Mutating a nanobody against a ribonuclease P protein

The starting design is a 117-residue nanobody (VHH) modelled against the protein component of ribonuclease P from Chloroflexota. It lays its CDR3 loop along a strand of the target, while CDR2 and part of the framework rest against a neighbouring helical surface. All structures and binding effects here are computed rather than measured, and could be mistaken.

Target sequence: MEKKFRLRKSKDFLQFRSGRKTYSDQLLRILFRFNCTSFSRVGFSVGKNVGNAVTRNRIKRRLREIVVLSDLLSSFQGDLIIIAKPNSGKSSFDDIRNSLISLVKRI

Starting nanobody: QVQLQESGGGLVQAGGSLRLSCAASGSEFSINAMGWYRQAPGKQRELVAVIINGKPYYADSVKGRFTISRDNAKNTVYLQMDSLRPEDTAVYYCNAVQFGGEILAYWGQGTQVTVSS

This is the structural model for those sequences.
């Protein structure tokens, strides 16, 4: 399933490191760059330092919901990576939402 | 690649109704969320309504007046707009979102809704 995606993901991450904007706070870091496509892409990085598999899946699900329900998709056009910091594993939904909205506004 | 085709916009008097439709095509895999945004002149594009996993969500400004629905077999989302007001005048954009290793968000070209007083 993922060998083709893994190769593309490596290339995508290399491109993303160049010419990008980075913002962070205590809960999240975001990486953003404009892209040439007609659609936006949003990726998530929720590492083991955030918690166990249950916690990581919960955080990823919350971030997806925030992206769809909080007007964020209309706030940018391009590629966005959302990186969860360890503190996000113990934070409330509202704290995570407010963090993400605040960071995306800086784009 | 998902393509979105909106229809149903137009001119209507205040208090009237319109029904918007948006059909998605071009992909075999599931579309996880479909919805509507709008942009009035001089304003930012804002969320109007979205259906995700069968559950509708509405902006406060349209709750009780607009109804979103989806036919999953046809990958088509509808927006029934009742009790229209002049402030509902905007270009309405269909939005489709696919979940995977990343979110992919697609936009339609928009359909104009004009509500005359």
């Amino acid at each position: 399933m993922e060998k083709k995606f893994r190769l593309r993901k490596s290339k995508d991450f290399l491109q993303f490191r160049s010419g990008r904007k980075t913002y962070s706070d205590q809960l999240l870091r975001i990486l953003f760059r404009f892209n040439c496509t007609s659609f936006s892409r949003v990726g998530f990085s929720v590492g083991k330092n955030v918690g166990n598999a249950v916690t990581r899946n919960r955080i990823k699900r919350r971030l997806r919901e925030i992206v769809v329900l909080s007007d964020l998709l209309s706030s940018f056009q391009g590629d966005l990576i959302i990186i969860a910091k360890p503190n996000s594993g113990k934070s409330s939904f509202d704290d995570i939402r407010n963090s993400l909205i605040s960071l995306v506004k800086r784009i | 690649q998902v393509q979105l085709q909106e229809s149903g916009g137009g001119l209507v008097q205040a208090g009237g109704s319109l029904r918007l439709s948006c059909a998605a095509s071009g992909s075999e895999f599931s579309i996880n969320a479909m919805g509507w945004y709008r942009q009035a002149p001089g304003k930012q594009r804002e969320l109007v309504a979205v259906i995700i996993n069968g559950k509708p969500y509405y902006a406060d400004s349209v709750k009780g007046r607009f109804t979103i629905s989806r036919d999953n077999a046809k990958n088509t989302v509808y927006l029934q707009m009742d009790s229209l007001r002049p402030e509902d005048t905007a270009v309405y954009y269909c939005n489709a979102v696919q979940f995977g290793g990343e979110i992919l968000a697609y936009w339609g070209q928009g359909t104009q809704v004009t509500v005359s007083s």

Numbering runs sequentially along each chain and follows no antibody scheme. In CDR3, the backbones of I103 and A105 form hydrogen bonds with the target backbone at V42 and S40, respectively. The binder's Q1, L104 and Y106 gather around target F39, and its F99 lies against target R64 and V68. In CDR2, Y57 meets target L69, while framework residues Y37, R45, L47 and W107 together cover the target's L69, D71, L73 and S74. Each round mutates the working design, meaning the best one so far.

Round 1 tries E102→F in CDR3: predicted binding holds steady versus the starting design. The glutamate rests against target R41. The phenylalanine instead contacts target F5, R6, L7, V42 and G43, with a backbone hydrogen bond to F5, and binder L104 also reaches F5. A wider spread of contacts evidently need not mean a better design, and E102 stays.

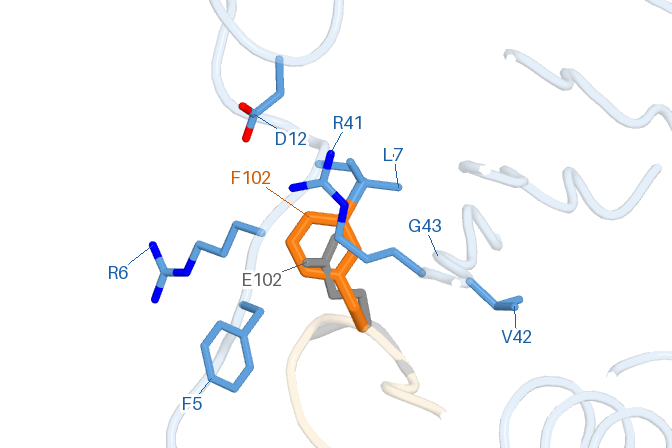
E102→F near target F5, R6, L7, R41, V42 and G43, with the old side chain in gray, the new one in orange and target residues in blue. These views use one predicted model apiece and draw its polar contacts as dashes; the text goes by what most predictions agree on, which may be fewer bonds.

In round 2, I103→L in CDR3 is predicted to make the binder stick much more tightly. Leucine keeps the backbone hydrogen bond to target V42 and the hydrophobic contacts with V42, F44 and V67, but gives up the contact with R64. Binder L47 also shifts its packing from target L69 to D71. The contacts alone do not explain so large a gain. Leucine is the same size as isoleucine but branches farther from the backbone, which may fit this hydrophobic patch better. The mutation joins the working design.

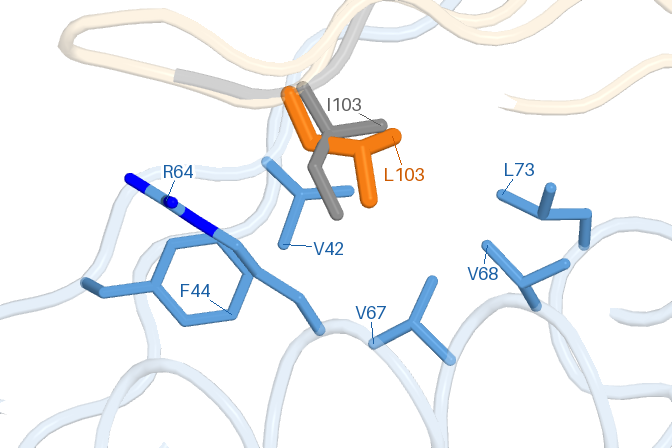
I103→L among target V42, F44, R64, V67, V68 and L73.

Carrying L104→N in round 3, the nanobody is expected to be a far weaker binder than the working design. The leucine lies against target F39 and R41, whereas asparagine retains only F39. A polar amide is probably a poor substitute for leucine beside an aromatic ring and the hydrocarbon stem of an arginine. New contacts from binder I52 to target V68 and L69 do not compensate, so L104 remains.

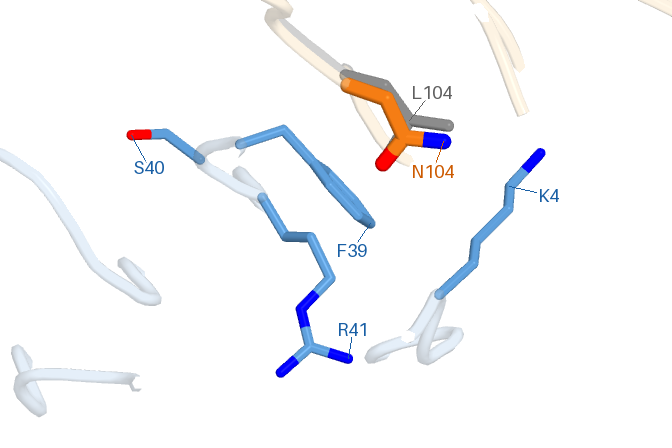
L104→N beside target K4, F39, S40 and R41.

When round 4 introduces G100→P in CDR3, the computed verdict for binding is severe impairment. The glycine backbone forms a hydrogen bond to target R64, while proline makes no lasting contact with the target, although binder L47 regains target L69. Proline restricts backbone angles and lacks an amide hydrogen, so it may prevent a loop shape that glycine allows. The glycine is kept.

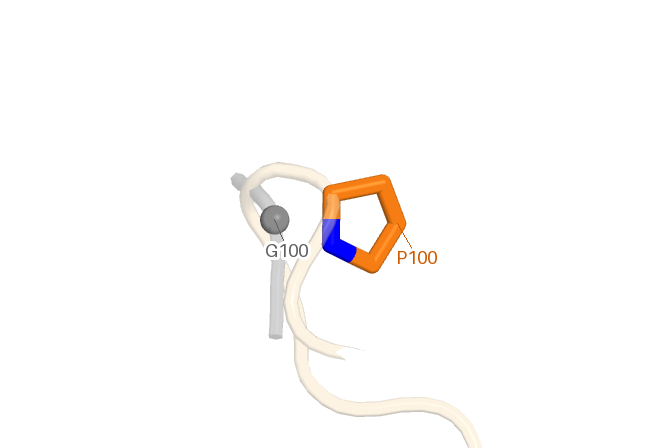
G100→P, with no target residue near enough to be drawn.

Round 5 tries L103→D: modelled binding deteriorates sharply versus the working design. Leucine sits among target V42, F44 and V67, but with aspartate the binder cannot be placed reliably, so there are no new contacts to inspect. The likely problem is the cost of burying a charge among hydrophobic side chains. L103 stays.

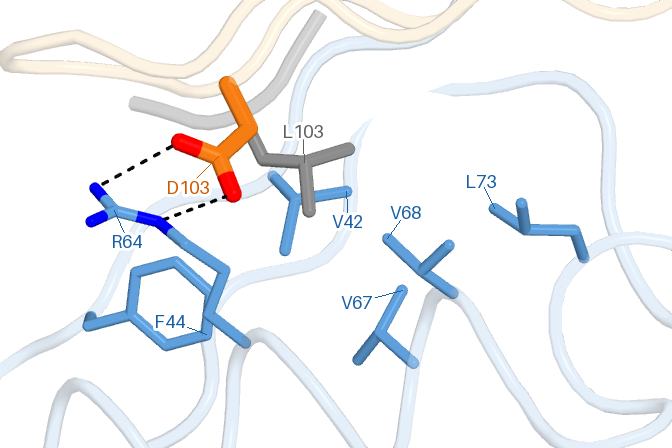
L103→D with target V42, F44, R64, V67, V68 and L73.

Put simply, V50→A in round 6 is predicted to make the binder stick far less tightly. This CDR2 valine only grazes target V68 and L69, yet the alanine variant has no dependable binding position. Such light contact hardly explains the loss; perhaps the valine supports neighbouring parts of the binder's own surface. The mutation is dropped.

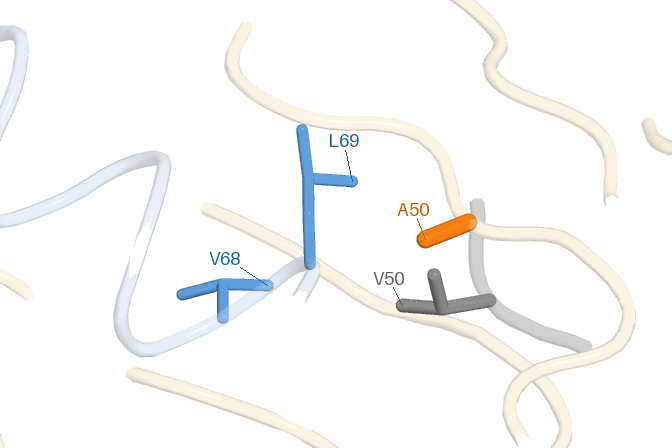
V50→A near target V68 and L69.

With E102→Y in round 7, the nanobody is expected to bind about as well as the working design. Here the glutamate only brushes target R41, V42 and G43. Tyrosine lies against target R8, F13 and R41, and its backbone forms a hydrogen bond with that of R8. Both aromatic replacements thus find extra contacts without a clear benefit, suggesting that this position contributes little. E102 is retained.

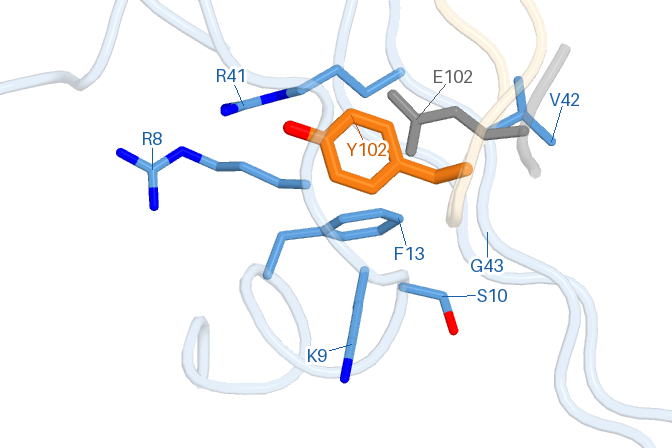
E102→Y near target R8, F13, R41, V42 and G43.

When I52→Y is introduced into CDR2 in round 8, the prediction is improved binding. Isoleucine scarcely reaches target L69, whereas tyrosine settles against E65, V68 and L69 on the target helix. The longer side chain probably bridges a gap, offering a broad ring to the helix's hydrophobic face. Y52 is carried forward alongside L103.

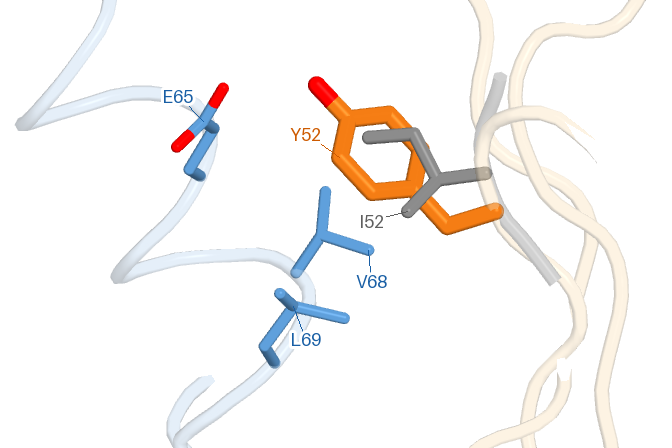
I52→Y beside target E65, V68 and L69.

Round 9 tests Y57→H, also in CDR2: computed binding stays level with the working design. Tyrosine and histidine both rest against target L69, so a smaller, more polar ring appears to serve about equally well. With nothing gained, Y57 stays.

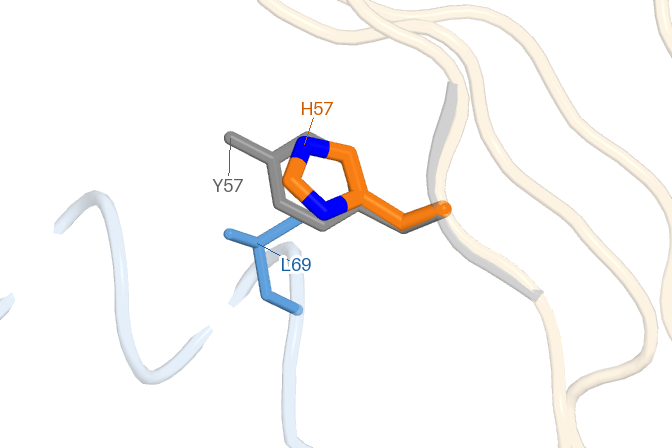
Y57→H beside target L69, with the old binder laid onto the new pose.

In round 10, Y57→I is predicted to leave the binder sticking much as before. Isoleucine makes only glancing contact with target L69, where tyrosine lies against it. Together with the histidine result, this suggests that neither a ring nor close packing is essential here. The working design again keeps Y57.

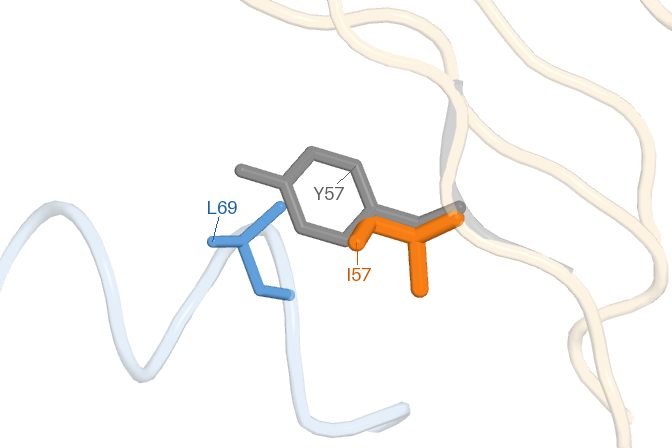
Y57→I beside target L69.

Carrying Y106→V in CDR3, the nanobody of round 11 is modelled as a much weaker binder than the working design. Valine still touches target F39, as tyrosine does, while binder L47 loses its packing against target D71. A small branched side chain probably cannot replace the broad contact between aromatic rings, even though the partner is the same. Y106 is kept.

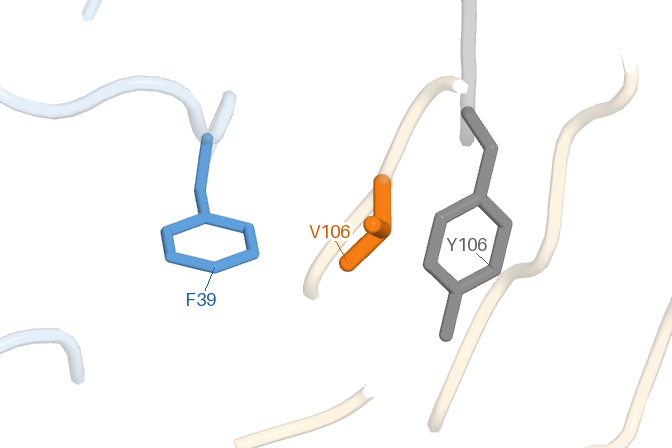
Y106→V next to target F39.

With V97→Y introduced in round 12, the predicted verdict is a large loss of binding. The valine, near the base of CDR3, only skims target V68 and L73, and tyrosine presses against both. However, binder R45 loses its packing against target S74, and binder A105 loses target L73. The bulky ring may wedge apart surfaces that otherwise fit, so that a local gain costs contacts elsewhere. V97 remains.

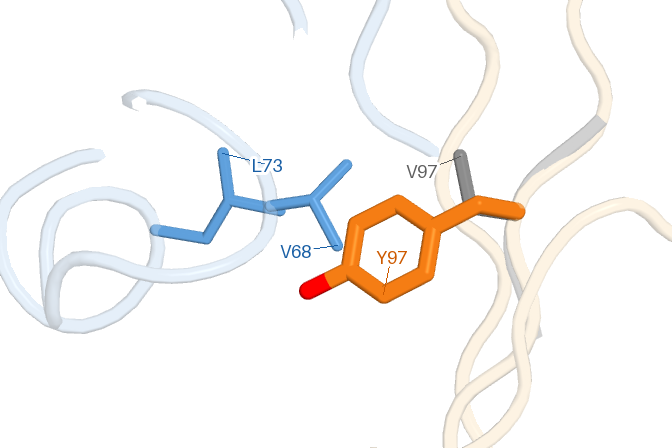
V97→Y near target V68 and L73, with the old binder superimposed on the new pose.

Round 13 tries A105→G: predicted binding falls steeply versus the working design. The backbone hydrogen bond to target S40 survives, but the contact with target L73 disappears along with alanine's methyl group. That small hydrophobic contact seems to matter, and glycine may also loosen a segment that pairs with the target strand. The alanine stays.

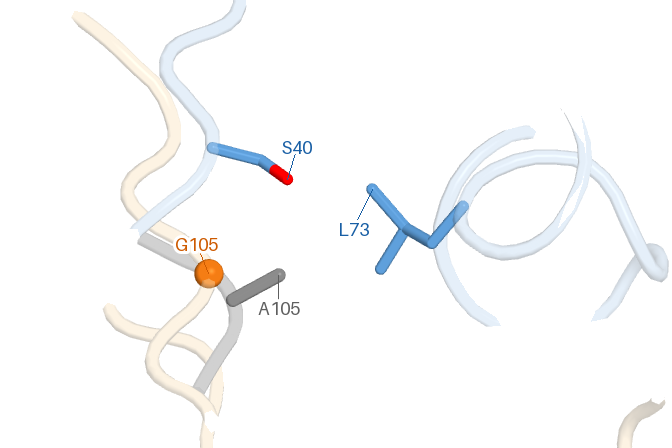
A105→G with target S40 and L73.

In round 14, Y106→K is expected to make the binder hold the target far less tightly. Tyrosine lies against target F39, while the lysine variant yields no trustworthy placement. Since both a small hydrophobic residue and a long charged one fare badly, an aromatic ring is probably what suits this site. The mutation is discarded.

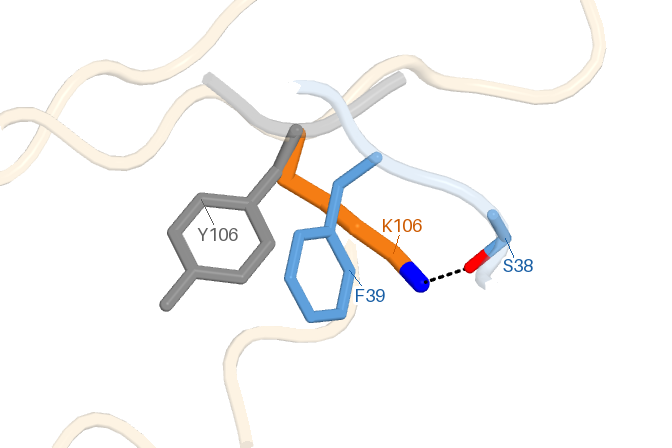
Y106→K near target S38 and F39.

Carrying A33→G in CDR1, the nanobody of round 15 is predicted to be a far weaker binder than the working design. Alanine lightly touches target V68; glycine has no consistent target contact, and the binder shifts its position. The lost contact seems too slight to explain this alone, so the methyl group may also steady the local backbone. A33 is retained.

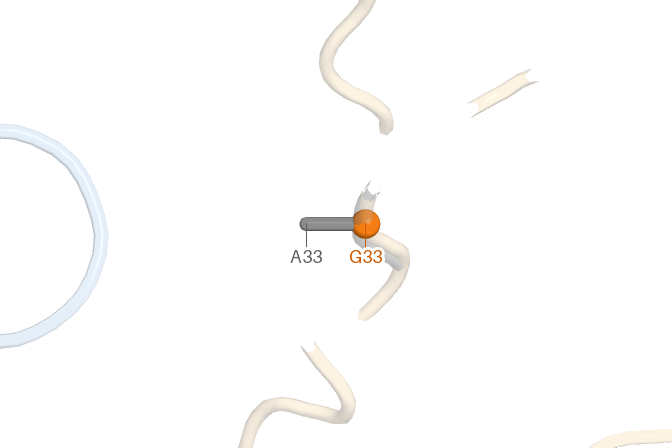
A33→G, with the old binder laid onto the new pose and no target residue close enough to be drawn.

When round 16 introduces F99→M in CDR3, the computed verdict for binding is essentially no change. Methionine contacts target R64 and V68 just as phenylalanine does, suggesting that a flexible hydrophobic chain can stand in for the ring. F99 stays.

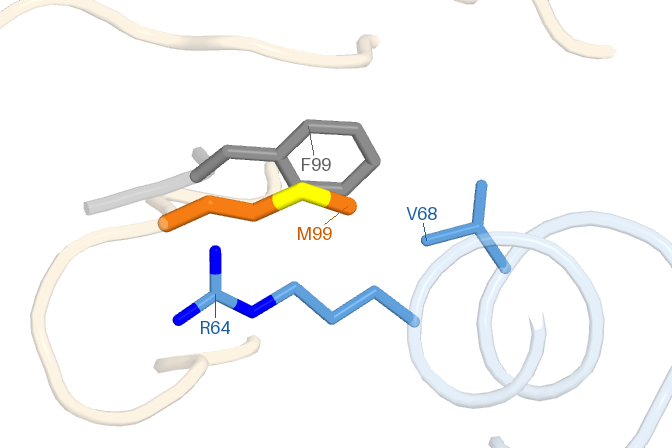
F99→M beside target R64 and V68.

The best design overall is I52→Y/I103→L. It is predicted to bind far better than the starting nanobody, and its interface is modelled with confidence.

Final nanobody: QVQLQESGGGLVQAGGSLRLSCAASGSEFSINAMGWYRQAPGKQRELVAVIYNGKPYYADSVKGRFTISRDNAKNTVYLQMDSLRPEDTAVYYCNAVQFGGELLAYWGQGTQVTVSS

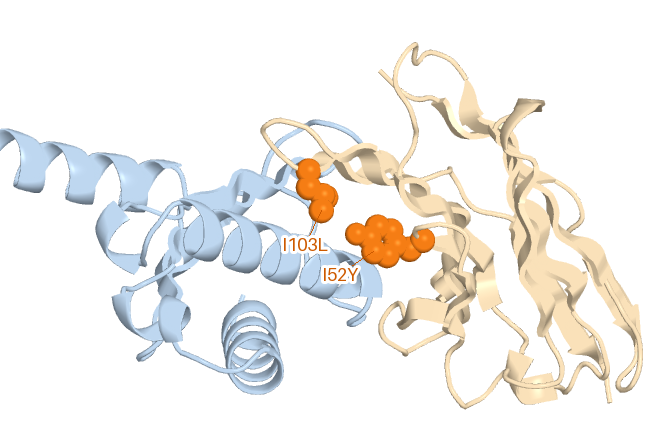
The whole final complex, with the target in pale blue, the binder in pale orange and the side chains of binder Y52 and L103 as orange spheres.

For this target, the predictions favor a CDR3 that pairs its backbone with the target strand at S40 and V42 and surrounds that pairing with well-fitted hydrophobic side chains. They favor leucine at binder position 103 against target V42, F44 and V67, leucine at 104 and an aromatic residue at 106 around target F39, and alanine at 105 against target L73. In CDR2, they favor tyrosine at 52, reaching the target helix at E65, V68 and L69. Binder positions 57, 99 and 102 tolerate the replacements tried, without a clear gain.

The predictions argue against aspartate at binder position 103, asparagine at 104, valine or lysine at 106, a bulky ring at 97 and proline in place of G100. They also disfavor trimming the binder's A33, V50 or A105, small side chains that appear to matter more than their modest contacts suggest.